Designing a minibinder against RaiA

The target is ribosome-associated translation inhibitor RaiA from the Patescibacteria group.

Target sequence: MLKSFTLARKLRKLKLLKVFHMNIIVGAKNFKLTPALTSYVEDKIRKLEHFWGRIIRANVELSTARVKSAGEQAHVRVWLEVPGPDIEAEVEGPDMYAAIDLVMPKLERQIGRARGKAKAMSRRPRR

Starting binder: ELQANLYIYYTDPDGDEYQFVLITPGGMSPAEYRRRLADFIAYMMERMRRDRDRDRDRDRDRDRD

Structure prediction before any mutation:
């Protein structure tokens, strides 16, 4: 089966060429986006690939929000482009690093729900 | 591994300052980089359009809510 051998070689070559890094775009509105903060965001967001390797793109939106008279708070919104409905979470925190840390468990929980919903919609439900 | 992120700085007519970064891992082919750059530009334009629409909607909702 010459076609089957050729297809297997193509799939193997595609795997070797795929460095699996989802697209990451970071946007800041009225806030200084430093290289250090960009690296922190990248490190945290890349860990989501361990939870679901089918994430296509992560869009990280950073801004400040006025909360309480004491001052401005960091606002982080992340939306993930996945197969199916987008996943998104947002939080506020005392600084941008803290807000990024706080948004991560929310995203992890929503990834888990999205994966479980896809499983429950299968032709053979088990739990 | 050398990482060369692309930053775009833009101040819109309302005075809002945007900073966008496209994160580029090392070892990316030029063709893949061009595709990601095109996606990045499209996203920036759409993000700023959505933000302007959100601000317009917020003004109307203030009068009704």
């Amino acid at each position: 089966m010459l076609k089957s051998f050729t297809l297997a070689r193509k799939l193997r070559k595609l795997k070797l060429l795929k460095v699996f890094h989802m697209n990451i775009i970071v946007g800041a509105k009225n806030f200084k986006l430093t290289p250090a903060l960009t690296s922190y965001v990248e490190d945290k967001i890349r860990k989501l690939e361990h939870f679901w390797g089918r994430i296509i793109r992560a869009n990280v939106e950073l801004s400040t929000a006025r909360v309480k008279s004491a001052g401005e708070q960091a606002h982080v919104r992340v939306w993930l482009e996945v197969p199916g409905p987008d996943i998104e979470a947002e939080v506020e925190g005392p600084d941008m690093y803290a807000a990024i840390d706080l948004v991560m468990p929310k995203l992890e929980r929503q990834i888990g729900r999205a994966r479980g919903k896809a499983k429950a919609m299968s032709r053979r439900p088990r739990r | 591994e050398l990482q060369a992120n692309l930053y775009i700085y833009y101040t819109d007519p309302d005075g809002d300052e945007y900073q966008f970064v496209l994160i580029t891992p090392g070892g990316m082919s030029p063709a893949e980089y061009r595709r990601r750059l095109a996606d990045f530009i499209a996203y920036m334009m759409e993000r700023m359009r959505r933000d302007r629409d959100r601000d317009r909607d917020r003004d109307r909702d203030r009068d009704r809510d």

All structures and binding changes described here are computational predictions, and none has been confirmed by measurement.

1. Problem: What happens if the binder changes I to N at position 23, in its second strand, and D to F at position 39, in its helix? Solution: The pair is predicted to diminish binding. Binder I23 pairs backbones with target I24 and packs against I24, T38 and E42, whereas asparagine holds only E42. The new F39 meets target N23, but the pose shifts. Lost strand pairing may be the cost, though neither change is tested alone.

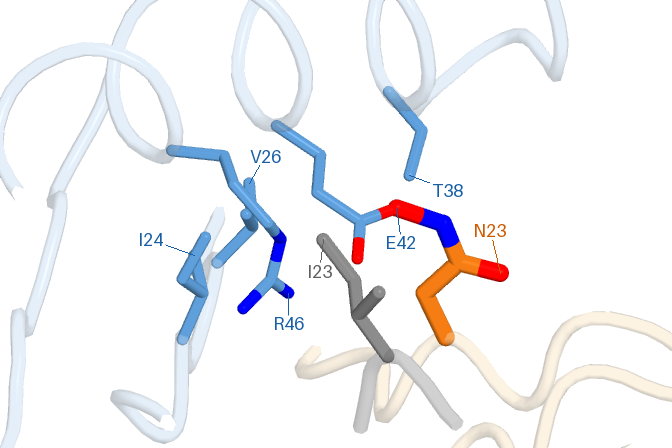
I to N at position 23 near target I24, T38 and E42, with the old side chain gray, the new orange and target residues blue. Each close-up shows one of several predicted models, with close polar atoms joined by dashes; a bond that most other predictions lack is treated as absent in the text.

2. Problem: What does V to I at position 21, in the second strand, do? Solution: Predicted binding holds steady, so the baseline, the best design so far, stays. Isoleucine keeps the backbone bond to target V26 and the packing on L33. It also reaches target T38, but binder I23 loses that contact, suggesting an even trade.

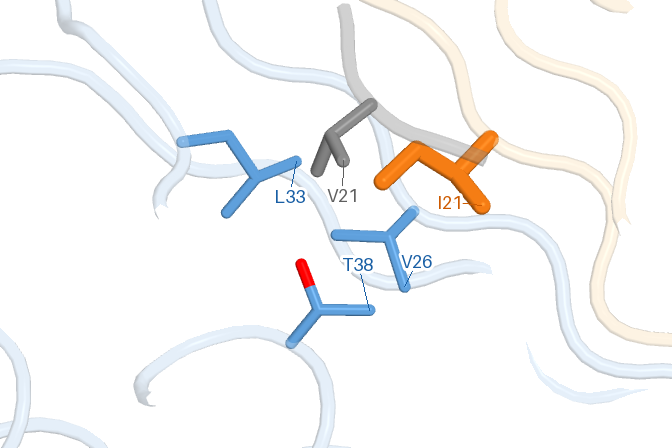
V to I at position 21, with target V26, L33 and T38.

3. Problem: And Y to S at position 18, on the same strand? Solution: The modelled interface deteriorates. Tyrosine lies against target K29, which serine hardly reaches, and binder R47 stops packing on target E61. The lysine's long hydrocarbon stem probably favors a larger neighbor.

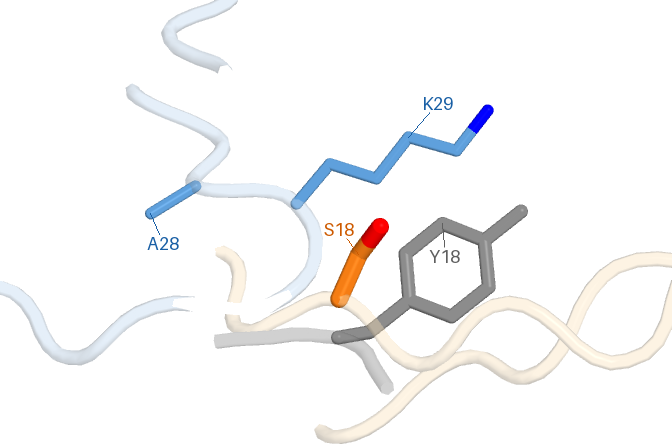
Y to S at position 18, with target A28 and K29.

4. Problem: How does R to S at position 36, in the helix, fare? Solution: It is predicted to boost binding and becomes the baseline. Arginine packs on target N23 and hydrogen-bonds to it and to the H21 backbone; serine keeps only the N23 bond. The pose shifts, bringing binder P25 against target N23 and letting binder R47 bond to the target G27 backbone. Removing bulk may allow a closer fit.

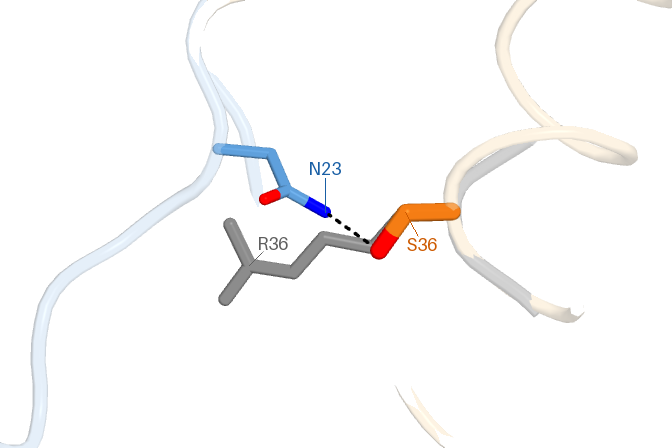
R to S at position 36 beside target N23, with the old binder laid onto the new pose.

5. Problem: What follows from L to Q at loop position 2 and D to Q at helix position 51? Solution: The modelled interface deteriorates. Position 2 has no lasting contact, and position 51 only grazes target K29, before and after. The cost may be indirect: binder D39 and D55 lose salt bridges to target R57 and K29, respectively, and binder R47 loses its bond to target G27.

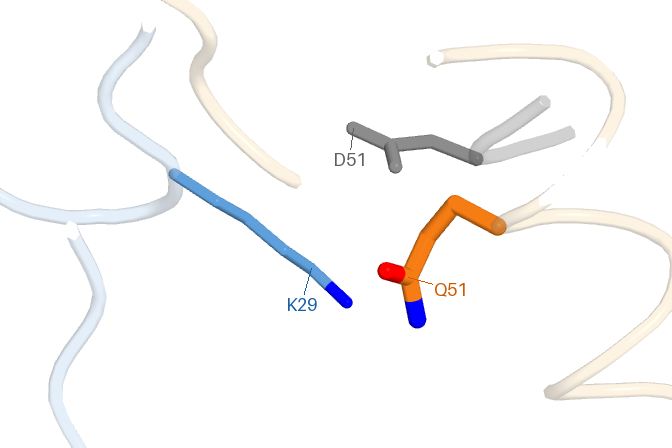
D to Q at position 51, with target K29.

6. Problem: What about Q to K at position 3, in the first strand, with G to I at loop position 27? Solution: Predicted binding is essentially unchanged, and the baseline stays. Lysine turns a glancing contact with target E42 into a salt bridge, isoleucine brushes target L17, and binder T24 gains a backbone bond to target R46. These additions bring no evident net benefit.

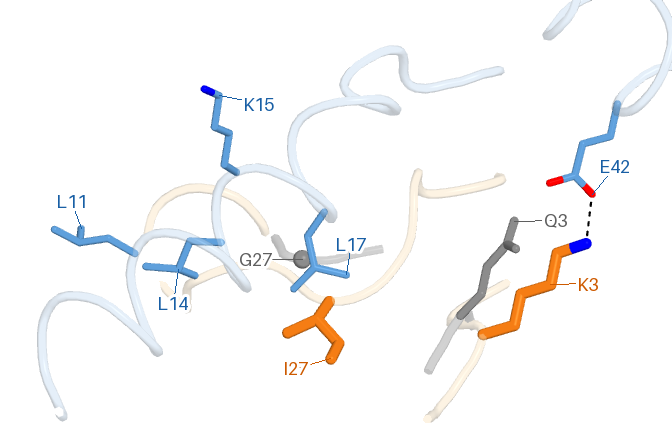
Q to K at position 3 and G to I at position 27, with target L17 and E42.

7. Problem: What comes of Y to L at position 18, V to T at position 21 and L to G at helix position 37? Solution: Together they are predicted to diminish binding. Leucine still packs on target K29. Threonine keeps the backbone bond to target V26 but packs there instead of on L33. Position 37 makes no stable contact either way, although glycine could loosen the helix, which loses contacts with target R57, E61 and G27. The blame cannot be apportioned.

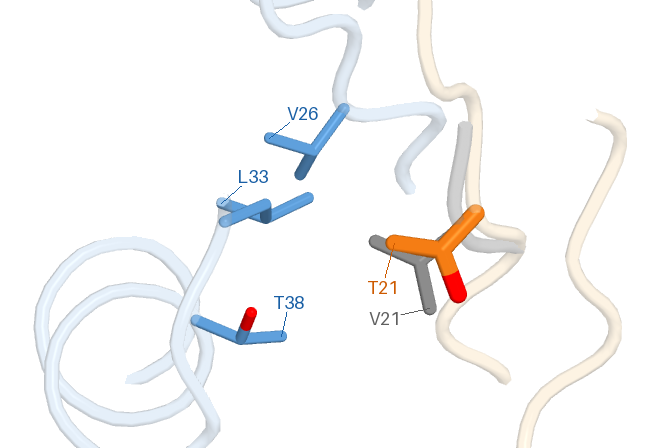
V to T at position 21, with target V26, L33 and T38.

8. Problem: How does the binder respond to L to W at position 2, L to E at position 37 and R to Q at helix position 47? Solution: The modelled interface deteriorates sharply. Tryptophan finds target L11, while the glutamate finds no partner. Glutamine gives up the arginine's bond to target G27 and its packing on E61, and the pose shifts. Losing that long, positive side chain is a plausible cause, but it is not isolated.

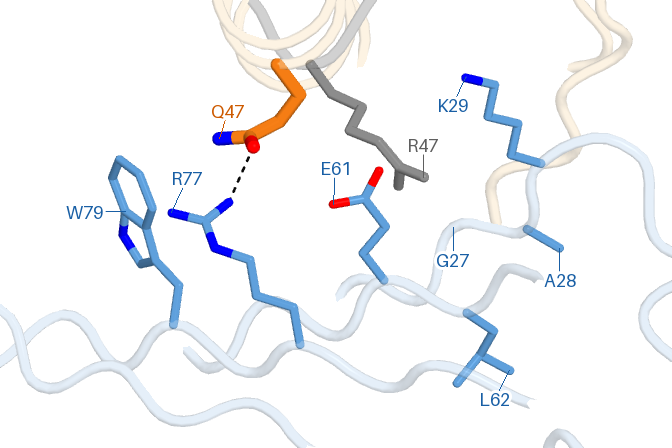
R to Q at position 47, with target G27, E61, R77 and W79.

9. Problem: What is the effect of D to Q at position 39? Solution: Predicted binding barely moves, and the baseline stands. The aspartate's salt bridge to target R57 gives way to faint contact with N23 and R57. This bridge appears dispensable, perhaps because water competes for both charges.

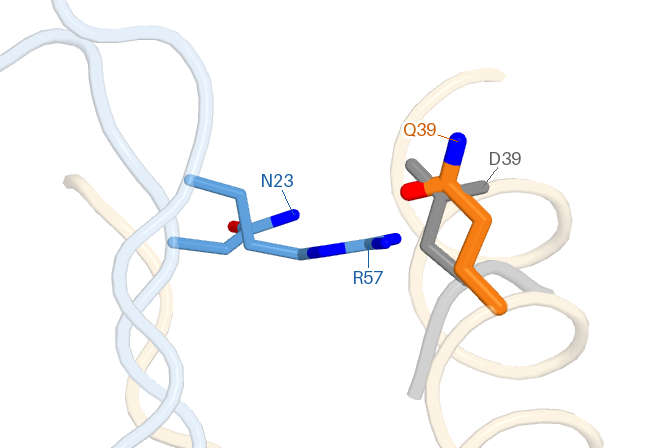
D to Q at position 39, with target N23 and R57.

10. Problem: What do Y to F at position 18 and Q to E at position 19 do to the second strand? Solution: They are predicted to boost binding, and both carry forward. Phenylalanine keeps a ring against target K29. Glutamate retains the contacts with target A28 and L33 but drops those with F31 and K32. The pose shifts and the helix sheds contacts too, so the contacts do not explain the gain.

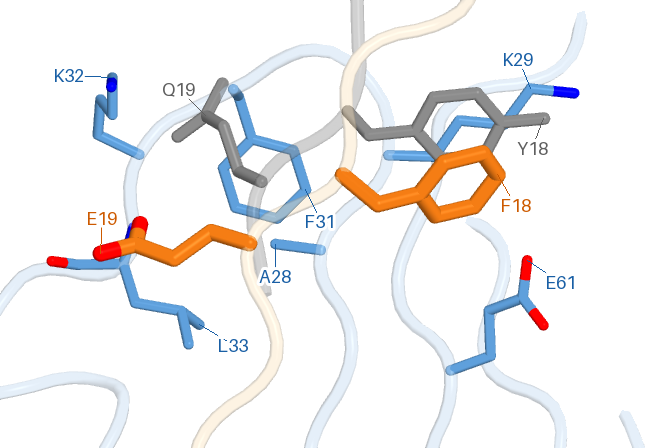
Q to E at position 19 and Y to F at position 18, with target A28, K29, K32 and L33.

11. Problem: What about E to Q at strand position 17, with L to E at position 37 and Y to F at position 43 in the helix? Solution: The modelled interface improves, and all three enter the baseline. Glutamine preserves the backbone bonds to target N30. Phenylalanine stays on hydrophobic target I25 but leaves N59. Binder E37, unpartnered in round 8, now forms a salt bridge with target R9, and binder L2 meets target K13. The bridge may help, but the credit belongs to the set.

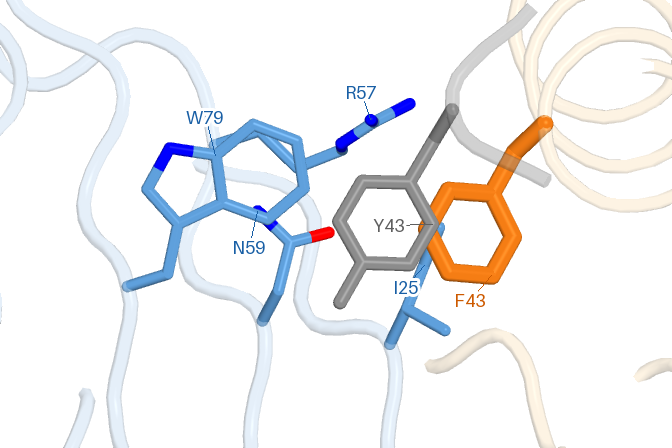
Y to F at position 43, with target I25 and N59.

12. Problem: What results from Y to Q at first-strand position 9, with E to I at position 32 and F to E at position 40 in the helix? Solution: These changes are predicted to diminish binding greatly. Position 9 loses its backbone pairing and packing with target T6, and position 32 its salt bridge to target K18. Binder E40 bonds to target R57 and N59 but brings negative charge beside I25 and near E81. The pose shifts and other first-strand contacts vanish, likely outweighing the new bonds.

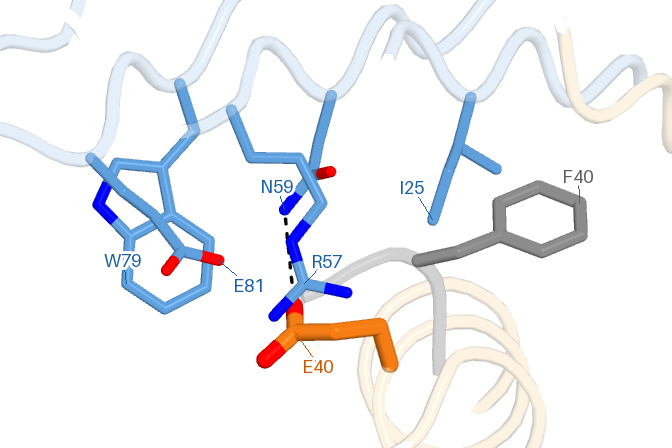
F to E at position 40, with target I25, R57, N59 and E81 and the old binder laid onto the new pose.

13. Problem: How do Y to E at first-strand position 7 and G to A at loop position 26 fare? Solution: The modelled interface deteriorates. Tyrosine pairs backbones with target A8 and lies against K10; glutamate does neither, despite its complementary charge. Position 26 merely swaps fleeting contacts, so the lost strand anchor is the likelier cause.

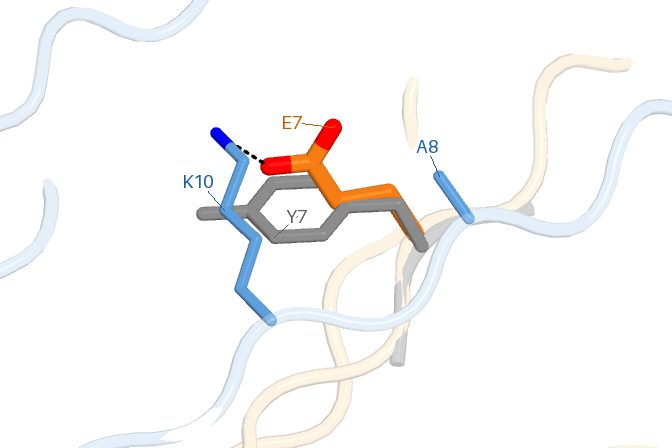
Y to E at position 7, with target A8 and K10.

14. Problem: What does A to S at position 4, in the first strand, do? Solution: It is predicted to diminish binding severely. Alanine packs against target R9 and L11, while serine makes no lasting contact, and binder L2 leaves target K13. A hydroxyl is probably costly in this snug, nonpolar spot.

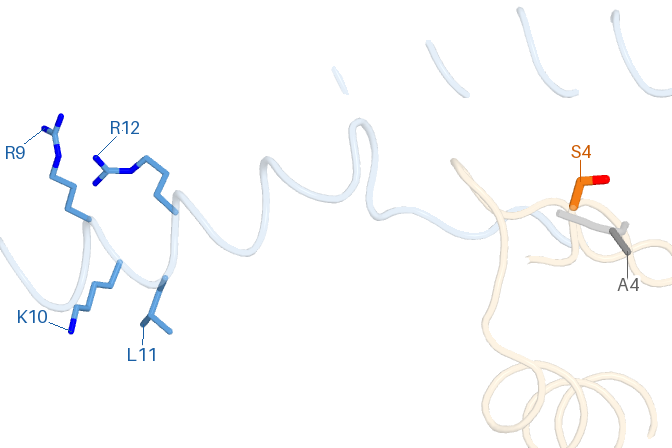
A to S at position 4, with target R9 and L11.

15. Problem: And L to V at position 22, in the second strand? Solution: The modelled interface deteriorates markedly. Leucine packs on target N23, but the shorter valine meets I25 instead. The pose shifts, and binder L2, Y7 and I8 lose packing on target K13, K10 and L7. Leucine may set the spacing that lets both strands engage.

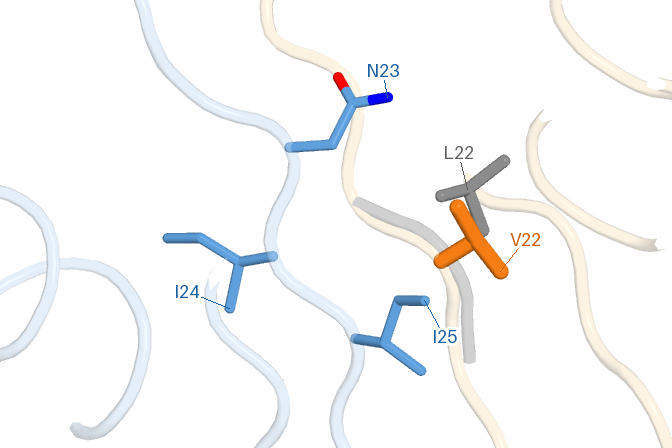
L to V at position 22, with target N23 and I25.

16. Problem: What follows from M to Q at loop position 28 and E to D at position 32? Solution: Predicted binding stays level, and neither change is kept. Position 28 only skims the target either way. The shorter aspartate loses the salt bridge to target K18, while binder E1 gains contact with target L14. That bridge seems inessential.

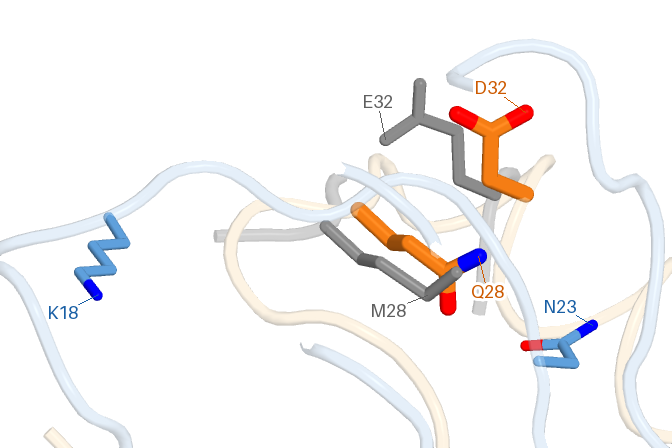
M to Q at position 28 and E to D at position 32, with target K18 and N23.

17. Problem: What is the effect of Q to N at position 17? Solution: The modelled interface is about as good, so the baseline remains. The bonds to target N30 persist, and binder D16 adds packing there. Because those bonds use the binder's backbone, side-chain length probably matters little.

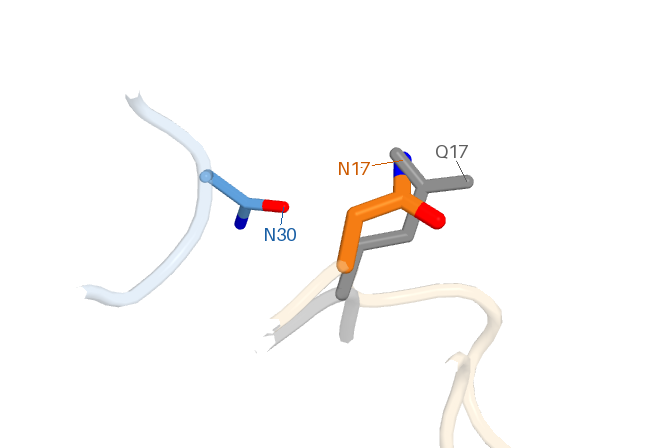
Q to N at position 17, with target N30.

18. Problem: What comes of Y to L at first-strand position 10 and G to Q at position 26? Solution: The pair is predicted to diminish binding substantially. Leucine loses the tyrosine's packing on target S4, while position 26 still only brushes target L14. Binder L22 and S36 both release target N23. Either the missing ring or reduced loop flexibility could be responsible.

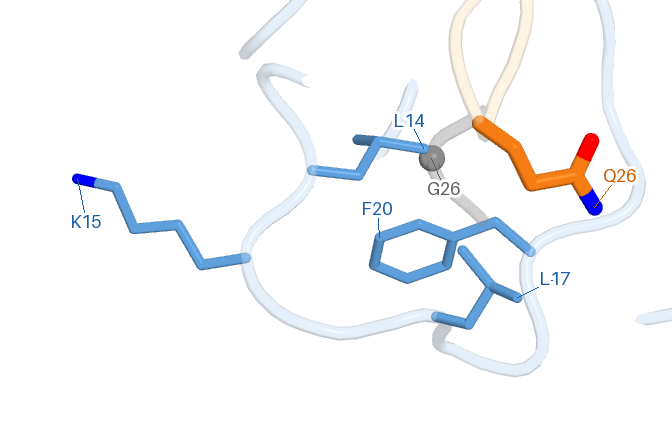
G to Q at position 26, with target L14.

The best design comes from round 11 and combines the changes of rounds 4, 10 and 11. Its interface is confidently modelled, and it is predicted to bind far better than the start.

Final binder: ELQANLYIYYTDPDGDQFEFVLITPGGMSPAEYRRSEADFIAFMMERMRRDRDRDRDRDRDRDRD

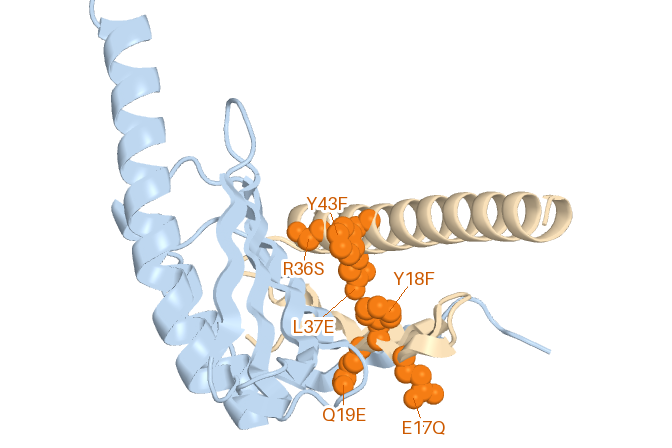
The final complex, with the target pale blue, the binder pale orange and side chains that differ from the start as orange spheres.

The predictions favor a binder whose two strands pair with target backbone, one along T6 to R12 and the other along I24 to N30. On the binder's first strand, they favor small, nonpolar A4 and, less certainly, aromatic residues at 7, 9 and 10. On the second, they favor a ring at 18 against target K29, valine or isoleucine at 21, leucine at 22 and probably hydrophobic I23, while position 17 tolerates either amide.

In the binder's helix, the favored arrangement has small S36 beside target N23, F40 and F43 on target I25, and E37 and R47 opposite target R9 and E61, though only S36 is tested alone. Salt bridges from binder positions 32 and 39 look optional. The predictions argue against serine at 4 or 18, valine at 22, and trading strand pairing or hydrophobic packing for extra polar contacts.